Supplementary note: sequential mutations in a nanobody modelled against RNA 2',3'-cyclic phosphodiesterase

The surface covered by this binder combined one face of a helix, the edge of a neighboring strand and several loops. The helix offered small and greasy side chains interspersed with polar and charged ones, the strand offered exposed backbone, and acidic and basic residues lay close together beyond it. The target was RNA 2',3'-cyclic phosphodiesterase from Rhodobacterales, and the binder was a nanobody, a single antibody domain that makes contact mainly through three loops, CDR1 to CDR3. Nothing here was measured in a laboratory: the structures were computed, and each effect was called from the interface score of a structure prediction model. Whether any of these designs really binds is unknown.

Target sequence: MRAFIAISLPAPVRQQLADLREALPFGRPVPEENLHLTLAFLDDQPESLLRDLHEQLSLIRAEPFELSLCGLGIFGGPKPRALFAEVEESEPLLSLHREVRRAARRVDLTLPRERFRPHVTLARLPGQLSPLRARQLQLYLENHIAAPLPGFRVEDFTLFHSILGRDGARHEELATYPLSRDPAEG

Starting nanobody sequence: QVQLQESGGGLVQPGGSLRLSCAASGRTIYILFMSWFRQAPGKEREFVATADWDDDQAFYADSVQGRFTVSRDNAKNTVYLQMNSLKPEDTAVYYCAILALGPGGTVKLYWGQGTQVTVSS

Co-folded model of the target and the binder:
Amino acid sequence: MRAFIAISLPAPVRQQLADLREALPFGRPVPEENLHLTLAFLDDQPESLLRDLHEQLSLIRAEPFELSLCGLGIFGGPKPRALFAEVEESEPLLSLHREVRRAARRVDLTLPRERFRPHVTLARLPGQLSPLRARQLQLYLENHIAAPLPGFRVEDFTLFHSILGRDGARHEELATYPLSRDPAEG
Amino acid sequence: QVQLQESGGGLVQPGGSLRLSCAASGRTIYILFMSWFRQAPGKEREFVATADWDDDQAFYADSVQGRFTVSRDNAKNTVYLQMNSLKPEDTAVYYCAILALGPGGTVKLYWGQGTQVTVSS
Repeated sequence: MRAFIAISLPAPVRQQLADLREALPFGRPVPEENLHLTLAFLDDQPESLLRDLHEQLSLIRAEPFELSLCGLGIFGGPKPRALFAEVEESEPLLSLHREVRRAARRVDLTLPRERFRPHVTLARLPGQLSPLRARQLQLYLENHIAAPLPGFRVEDFTLFHSILGRDGARHEELATYPLSRDPAEG
Repeated sequence: QVQLQESGGGLVQPGGSLRLSCAASGRTIYILFMSWFRQAPGKEREFVATADWDDDQAFYADSVQGRFTVSRDNAKNTVYLQMNSLKPEDTAVYYCAILALGPGGTVKLYWGQGTQVTVSS
């Protein structure tokens, strides 16, 4: 079962990002309903492992926090593969990421040792760009790099099943984990 | 931090030539596009030319096509603008701009301080 752990975006935020993405006249947009911030990619895992992971994730305690989008970026360098919105790092976000990775380690799931770069992928790009598309990308970035981006309060995170179909990937929620303040810590 | 420094501006007669340089210094980053813009007094900043980092592609505003040539020296992180057949309407402050990738793929736009070009008899 292919799975990942992510923060879902509220509908107004998804709509604003979809509108921002539509200004780029090429590429493959991420469907609005699929826009998310990945905390961990799990790849294909046995259901028994995901059941054990679910138990560990349910034990995570963290307060709701504000999340801000703060810039645009490109993965792939000179052969652009993805356009993304950058998420501002914050201690609550970094702490949640660490807790999620710790939960994975507790069920003997080894995740790649990569620096956490919080982001929301907006579109896939073809890599090799014609001169016209290279110019279109340059203009897009110049015109939108300073645009204000939305923020929102993070109140939960979700374990997703990713299903690859003819119409692209579909994401089904396996479990959602609310964030709440521990009253005893006050 | 990335810093841009333009040079090579000056006073030239109509029909003359100038060569502008823009050198990028600072942190190791990947430069996607190096571009030239200009701004005449009382007017909006306008695009002049761009070169992508792959060396094979340049793009020019219609007003300078055939008169201006952009080129690069990747070893020096420097872009050049060769301006030939200069006209009084080319009089402006010329700015270098780069779109660069920082750590993690974040895009940044950097501007130089500008260099004055004056075409006058």

Residues were numbered sequentially along each chain, not by an antibody scheme. In the starting model, CDR3 of the nanobody did much of the work. The backbones of its Gly105 and Val107 hydrogen-bonded to the backbones of target Ile74 and Leu72, Thr106 hydrogen-bonded to target Glu86, and Leu99 lay on the target helix at Gln138, Leu141 and Glu142. From CDR1, Tyr30 rested on target Pro78, Phe33 covered target Ala134 and Gln138, and Ser35 hydrogen-bonded to Gln138. CDR2 added Thr50 at Gln138, Gln57 at Pro131 and Phe59 at Arg135. Each trial below was built on the best design so far.

Trial 1 tested the mutation glutamine 57 to serine, in CDR2, on the starting design. The predicted effect was negative. Gln57 had lain against target Pro131, whereas Ser57 made only marginal contact with it. The likely reason is size, since serine is shorter and covers less of the proline. The starting design was kept.

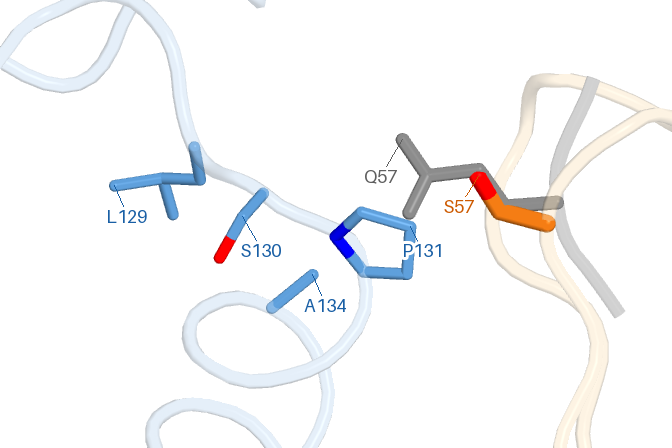
Glutamine 57 to serine near target Leu129, Ser130, Pro131 and Ala134, with the old side chain in gray, the new one in orange and the target's residues in blue. Only one of the repeated predictions is pictured each time, with dashes for its possible hydrogen bonds; the discussion ignores those that don't recur across predictions.

Trial 2 combined tyrosine 30 to histidine in CDR1 with leucine 99 to tyrosine in CDR3. The pair was strongly disfavored by the calculation. Tyr30 had rested on target Pro78, and Leu99 on target Gln138, Leu141 and Glu142. The model gave no reliable placement for the double mutant, so its new contacts could not be read. A bulkier, more polar tyrosine may have suited the leucine site poorly, but the trial could not divide the blame. Neither mutation was kept.

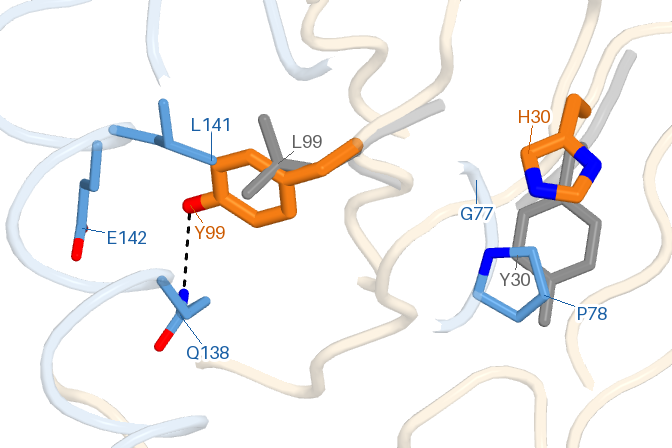
Leucine 99 to tyrosine and tyrosine 30 to histidine, with target Gly77, Pro78, Gln138, Leu141 and Glu142.

Trial 3 changed proline 103 to serine, in CDR3. This was predicted to be harmful. Neither Pro103 nor Ser103 held a steady contact with the target, so the contacts do not explain the loss. An effect on the shape of the loop is possible, because proline restricts the backbone more than serine does, but the model did not show this directly. Pro103 stayed.

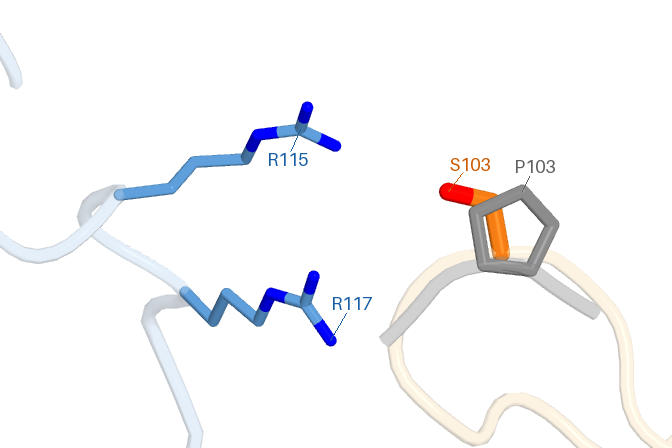
Proline 103 to serine, with target Arg115 and Arg117.

Trial 4 changed threonine 106 to arginine, in CDR3. It was predicted to strengthen binding. Thr106 had hydrogen-bonded to target Glu86 and lain against it. Arg106 formed a salt bridge with Glu86, covered Gly71, and used its side chain to hydrogen-bond to the backbone of Cys70. Elsewhere, binder Trp53 gained a hydrogen bond to the backbone of target Pro78 and contact with Pro80. The plainest inference is that a long, positive side chain suited an acidic neighbor. Arg106 was carried forward.

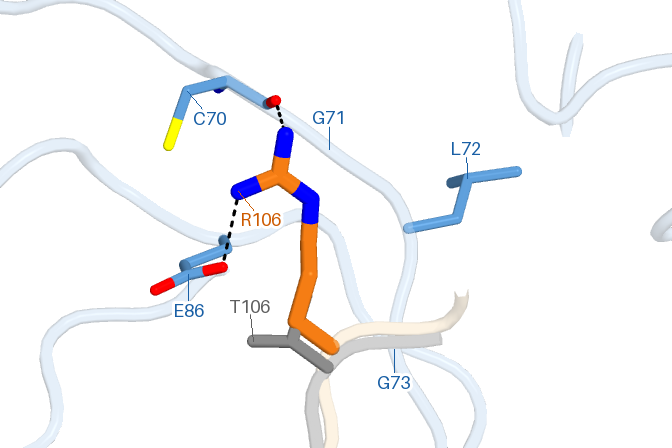
Threonine 106 to arginine, with target Cys70, Gly71, Leu72, Gly73 and Glu86.

Trial 5 changed serine 35 to histidine, in CDR1. The modelled interaction became much weaker. Ser35 had hydrogen-bonded to target Gln138, while the histidine version had no dependable modelled position. Histidine can also form hydrogen bonds, so its greater bulk in a place that held a small serine is the likelier problem. Ser35 was retained.

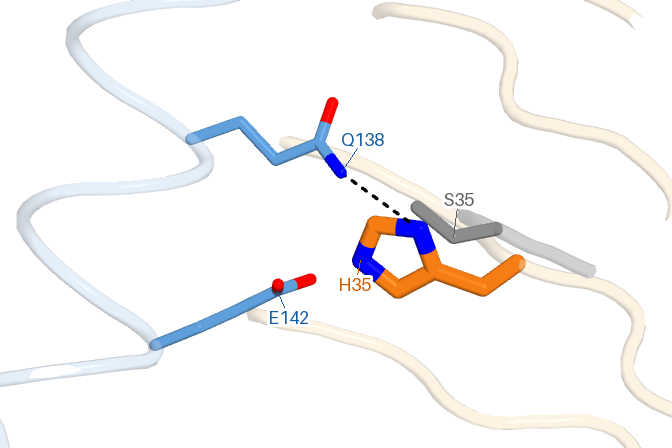
Serine 35 to histidine, with target Gln138 and Glu142.

Trial 6 combined phenylalanine 33 to leucine in CDR1 with glycine 104 to arginine in CDR3. Together they were predicted to be severely harmful. Phe33 had covered target Ala134 and Gln138, and Gly104 had made only light contact with Phe75, Phe84 and Arg117. The model did not settle on a trustworthy arrangement, and this trial alone could not show which mutation was responsible. Both were dropped.

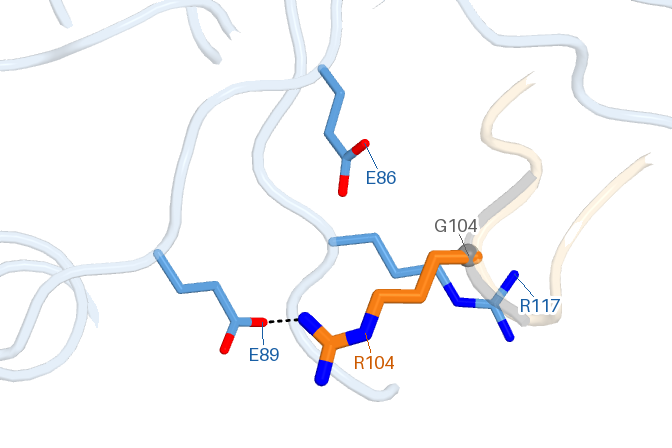
Glycine 104 to arginine, with target Glu86, Glu89 and Arg117.

Trial 7 changed glycine 104 to valine. The predicted effect was neutral. Gly104 had made slight contact with target Phe75, Phe84 and Arg117, and Val104 made similarly slight contact with Phe75, Phe84 and Glu86. Valine added some greasy bulk but no charge, and gained no firm contact. The best design so far was unchanged.

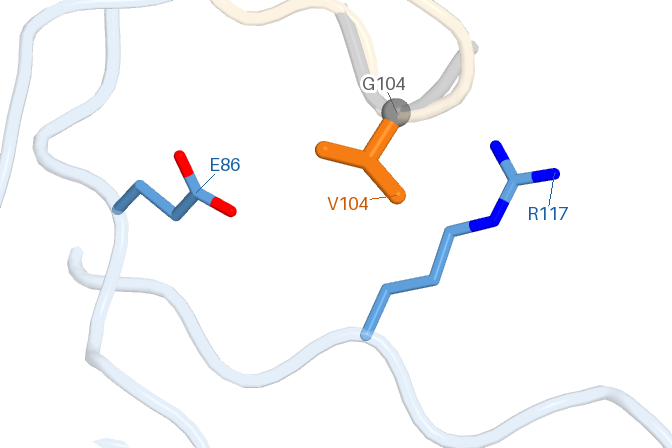
Glycine 104 to valine, with target Glu86 and Arg117.

Trial 8 changed phenylalanine 33 to asparagine, in CDR1. It was heavily disfavored by the calculation. Phe33 had lain over target Ala134 and Gln138, but no reliable pose came back for Asn33. A smaller, polar side chain probably could not replace the greasy surface that phenylalanine had supplied. Phe33 stayed for the time being.

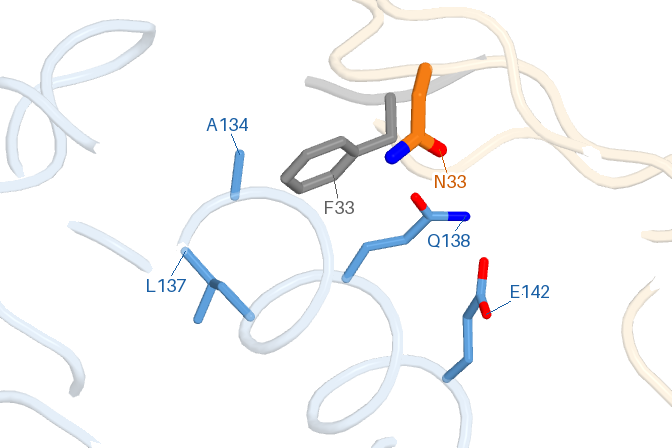
Phenylalanine 33 to asparagine, with target Ala134, Leu137, Gln138 and Glu142.

Trial 9 changed glycine 104 to arginine, this time alone. The predicted effect was positive. In place of glycine's faint contacts, Arg104 formed a salt bridge with target Glu89, although it also sat near Arg115, which carries the same charge. The attraction to Glu89 probably outweighed that repulsion. The result also showed that this mutation by itself did not account for the failure in trial 6. Arg104 joined Arg106 in the best design so far.

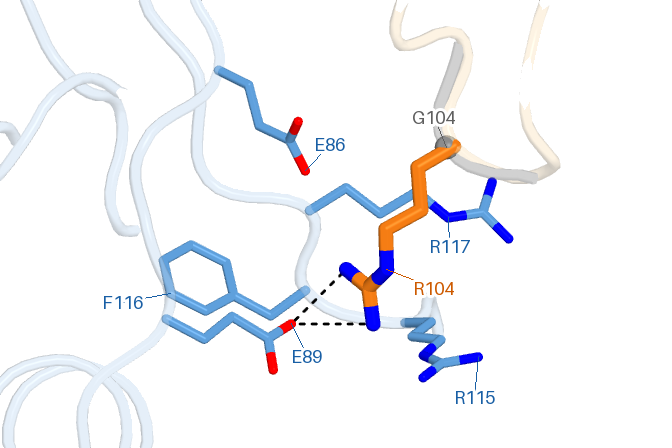
Glycine 104 to arginine, with target Glu86, Glu89, Arg115, Phe116 and Arg117.

Trial 10 changed valine 107 to tyrosine, in CDR3. It was predicted to weaken binding greatly. Val107 had hydrogen-bonded to Leu72, backbone to backbone, while its side chain lay among target Gly73, Ile74, Leu141 and Ile145. With tyrosine the model lost a reliable pose, plausibly because the larger ring did not fit where valine had. Val107 was kept.

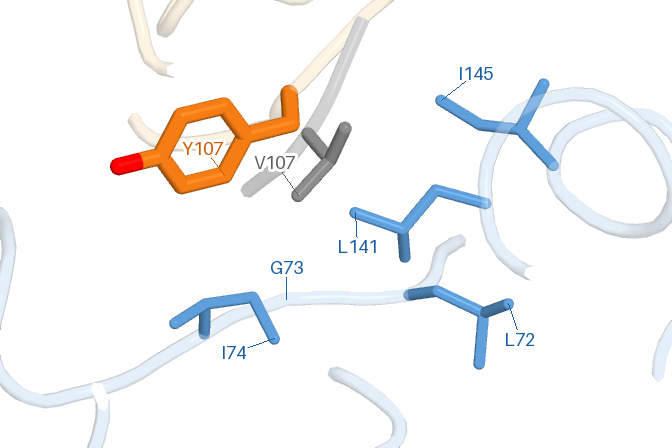
Valine 107 to tyrosine, with the variant laid onto the earlier design's pose and target Leu72, Gly73, Ile74, Leu141 and Ile145 drawn.

Trial 11 combined phenylalanine 33 to leucine in CDR1 with lysine 108 to tyrosine in CDR3. The pair was favored by the calculation. Leu33 covered the same target residues as Phe33 had, namely Ala134, Leu137 and Gln138, and residue 108 touched Ile145 only lightly before and after. Thr50 now lay on target Arg135, and Phe59 reached Pro131 and Leu132, while the hydrogen bonds from Ser35 and Thr50 to Gln138 and from Trp53 to Pro78 disappeared. The new design equalled the failed variant of trial 6 plus Tyr108, so leucine 33 appeared to depend on tyrosine 108 here. The contacts do not show why, and tyrosine 108 was never tested alone. Both mutations were carried forward.

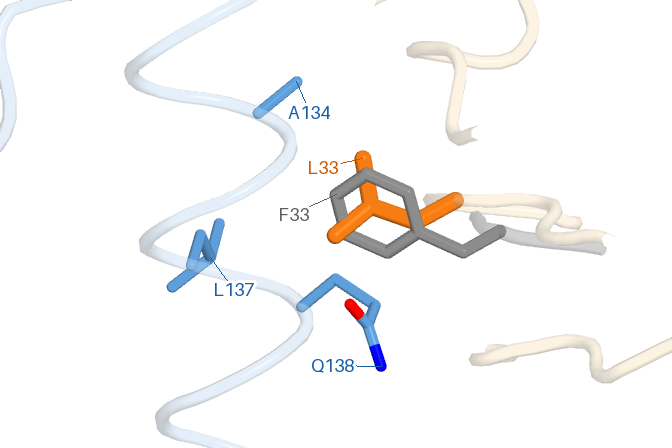
Phenylalanine 33 to leucine, with target Ala134, Leu137 and Gln138.

Trial 12 returned to glutamine 57 to serine, now in the newer design. Here it was predicted to be harmless, with no real change. Gln57 had by then only grazed target Pro131, so there was less contact to lose. Ser57 actually lay closer against Pro131, and binder Asp54 gained contact with Pro78, yet neither brought a predicted benefit. Gln57 remained.

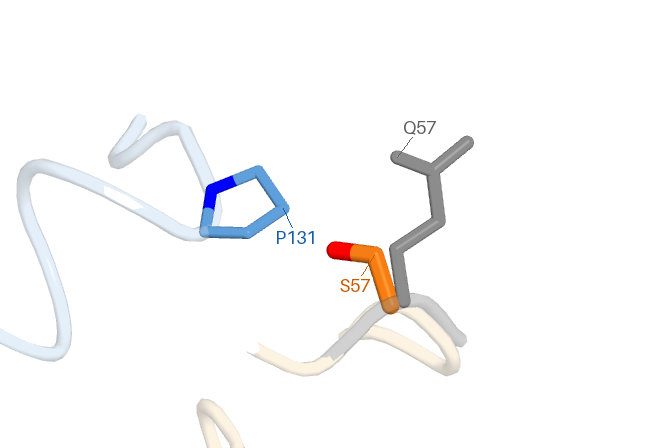
Glutamine 57 to serine in the newer design, with target Pro131.

Trial 13 changed valine 107 to alanine. The predicted effect was strongly negative. The backbone hydrogen bond to Leu72 survived, but the side chain's contacts with Leu72, Gly73, Ile74, Leu141 and Ile145 were gone. Leu33 also lost Leu137, and Leu99 lost Gln138. New contacts from binder Leu32 to Pro80 and Trp111 to Glu142 did not compensate. Alanine was probably too small to fill the greasy site. Val107 stayed.

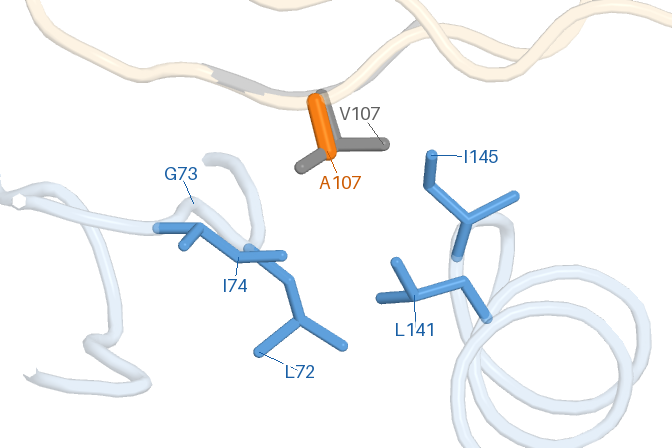
Valine 107 to alanine, with target Leu72, Gly73, Ile74, Leu141 and Ile145.

Trial 14 changed aspartate 52 to valine, in CDR2. The modelled interaction became far weaker. Asp52 had only brushed target Pro78, Leu129 and Ala134, and Val52 only brushed Pro131 and Ala134. Binder Phe37 even gained contact with Gln138. These contacts do not explain so large a loss, though the mutation did remove a negative charge. Asp52 was retained.

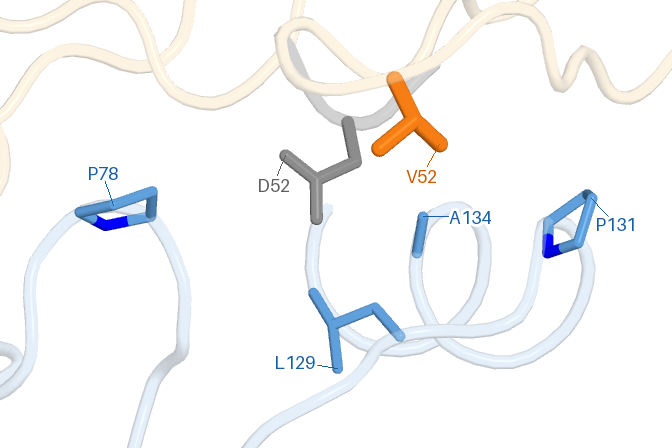
Aspartate 52 to valine, with target Pro78, Leu129, Pro131 and Ala134.

Trial 15 combined tyrosine 30 to phenylalanine in CDR1 with aspartate 55 to glutamate in CDR2. The pair was predicted to be harmful. Phe30 kept Tyr30's contacts with target Gly77 and Pro78, while residue 55 lost a faint touch on Leu129. Ser35 and Thr50 regained hydrogen bonds to Gln138, and Trp53 lay on Pro78, but Leu33 lost Leu137 and Thr50 lost Arg135. This mixed picture did not settle the cause or separate the two mutations. Neither was kept.

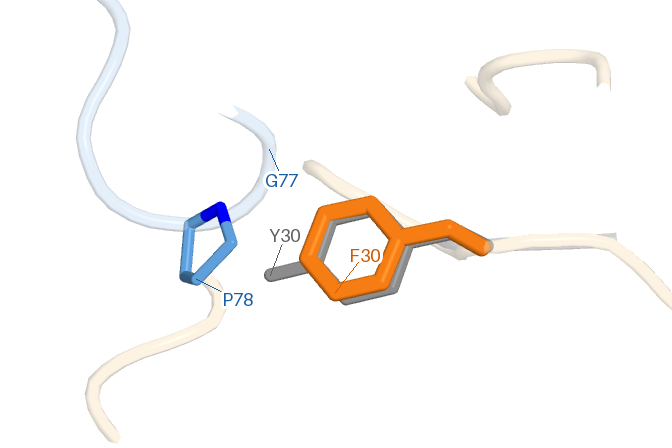
Tyrosine 30 to phenylalanine, with target Gly77 and Pro78.

Trial 16 combined leucine 33 to isoleucine in CDR1 with arginine 104 to glutamine in CDR3. Together they were strongly disfavored by the calculation. Leu33 had covered target Ala134, Leu137 and Gln138, and Arg104 had held its salt bridge with Glu89. No dependable pose emerged for the pair. Uncharged glutamine cannot form that salt bridge, which may have contributed, but the share due to isoleucine is unknown. Leu33 and Arg104 stayed.

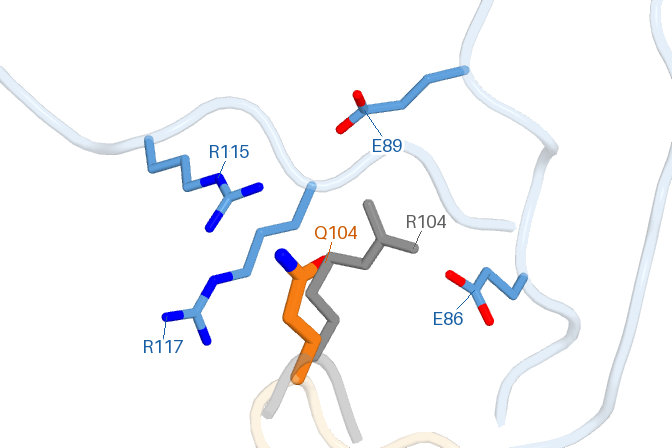
Arginine 104 to glutamine, with target Glu86, Glu89, Arg115 and Arg117.

Trial 17 changed glycine 105 to asparagine, in CDR3. It was predicted to be severely harmful. Gly105 had paired with target Ile74 through a backbone-to-backbone hydrogen bond, and the model gave no trustworthy pose for Asn105. Glycine has no side chain, so the added bulk was probably unwelcome so close to the strand. Gly105 remained.

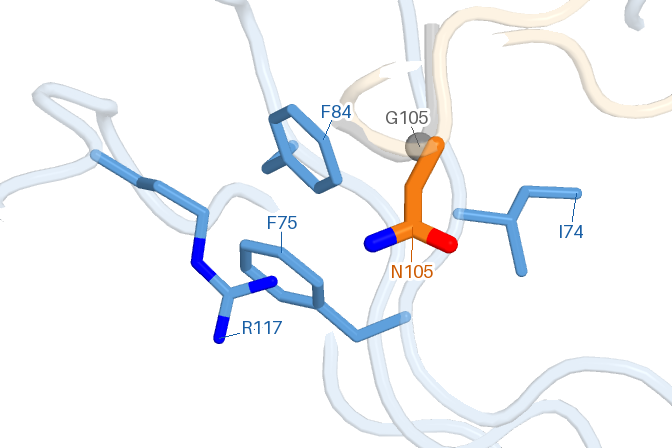
Glycine 105 to asparagine, with target Ile74, Phe75, Phe84 and Arg117.

The overall best was therefore the design from trial 11, which carried leucine 33, arginine 104, arginine 106 and tyrosine 108. Its predicted interaction was far stronger than that of the starting design, and its modelled interface was confident.

Final nanobody sequence: QVQLQESGGGLVQPGGSLRLSCAASGRTIYILLMSWFRQAPGKEREFVATADWDDDQAFYADSVQGRFTVSRDNAKNTVYLQMNSLKPEDTAVYYCAILALGPRGRVYLYWGQGTQVTVSS

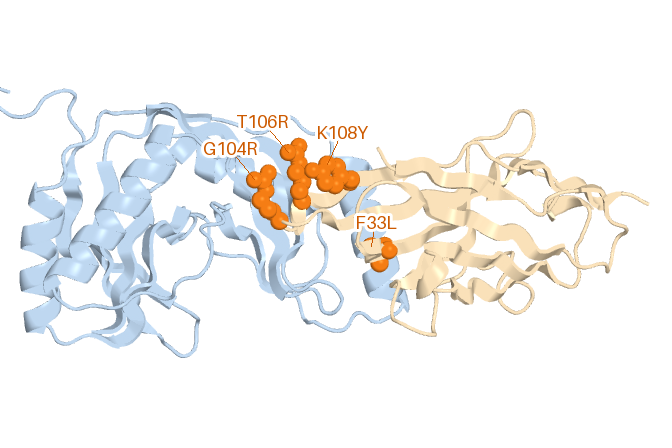
The whole final complex, with the target in pale blue, the binder in pale orange and the side chains that differ from the start as orange spheres.

Taken together, the predictions favored a binder whose CDR3 ran along the target strand at Leu72 to Ile74 and placed positive charge beside its acidic neighbors. Position 106 favored arginine, facing Glu86, and position 104 favored arginine, facing Glu89; valine at 104 brought no gain. Position 105 favored glycine, next to Ile74. Position 107 favored valine, whose medium-sized greasy side chain filled a site where alanine was probably too small and tyrosine too large.

On the target helix, position 33 needed a greasy side chain over Ala134, Leu137 and Gln138. Asparagine failed there, and leucine was favored only alongside tyrosine 108. Isoleucine remains unresolved, because it was tested only together with the loss of arginine 104. Leucine 99 and tyrosine 30 were best left alone on present evidence, though their replacements were tried only in pairs. Position 35 favored a small serine over histidine, even though its hydrogen bond to Gln138 was absent from the final model.

The predictions advised against replacing proline 103 with serine or aspartate 52 with valine, although direct contacts explained neither result. Glutamine 57 mattered less once the rest of the interface had changed, a reminder that a mutation's predicted effect belongs to the design in which it was tested.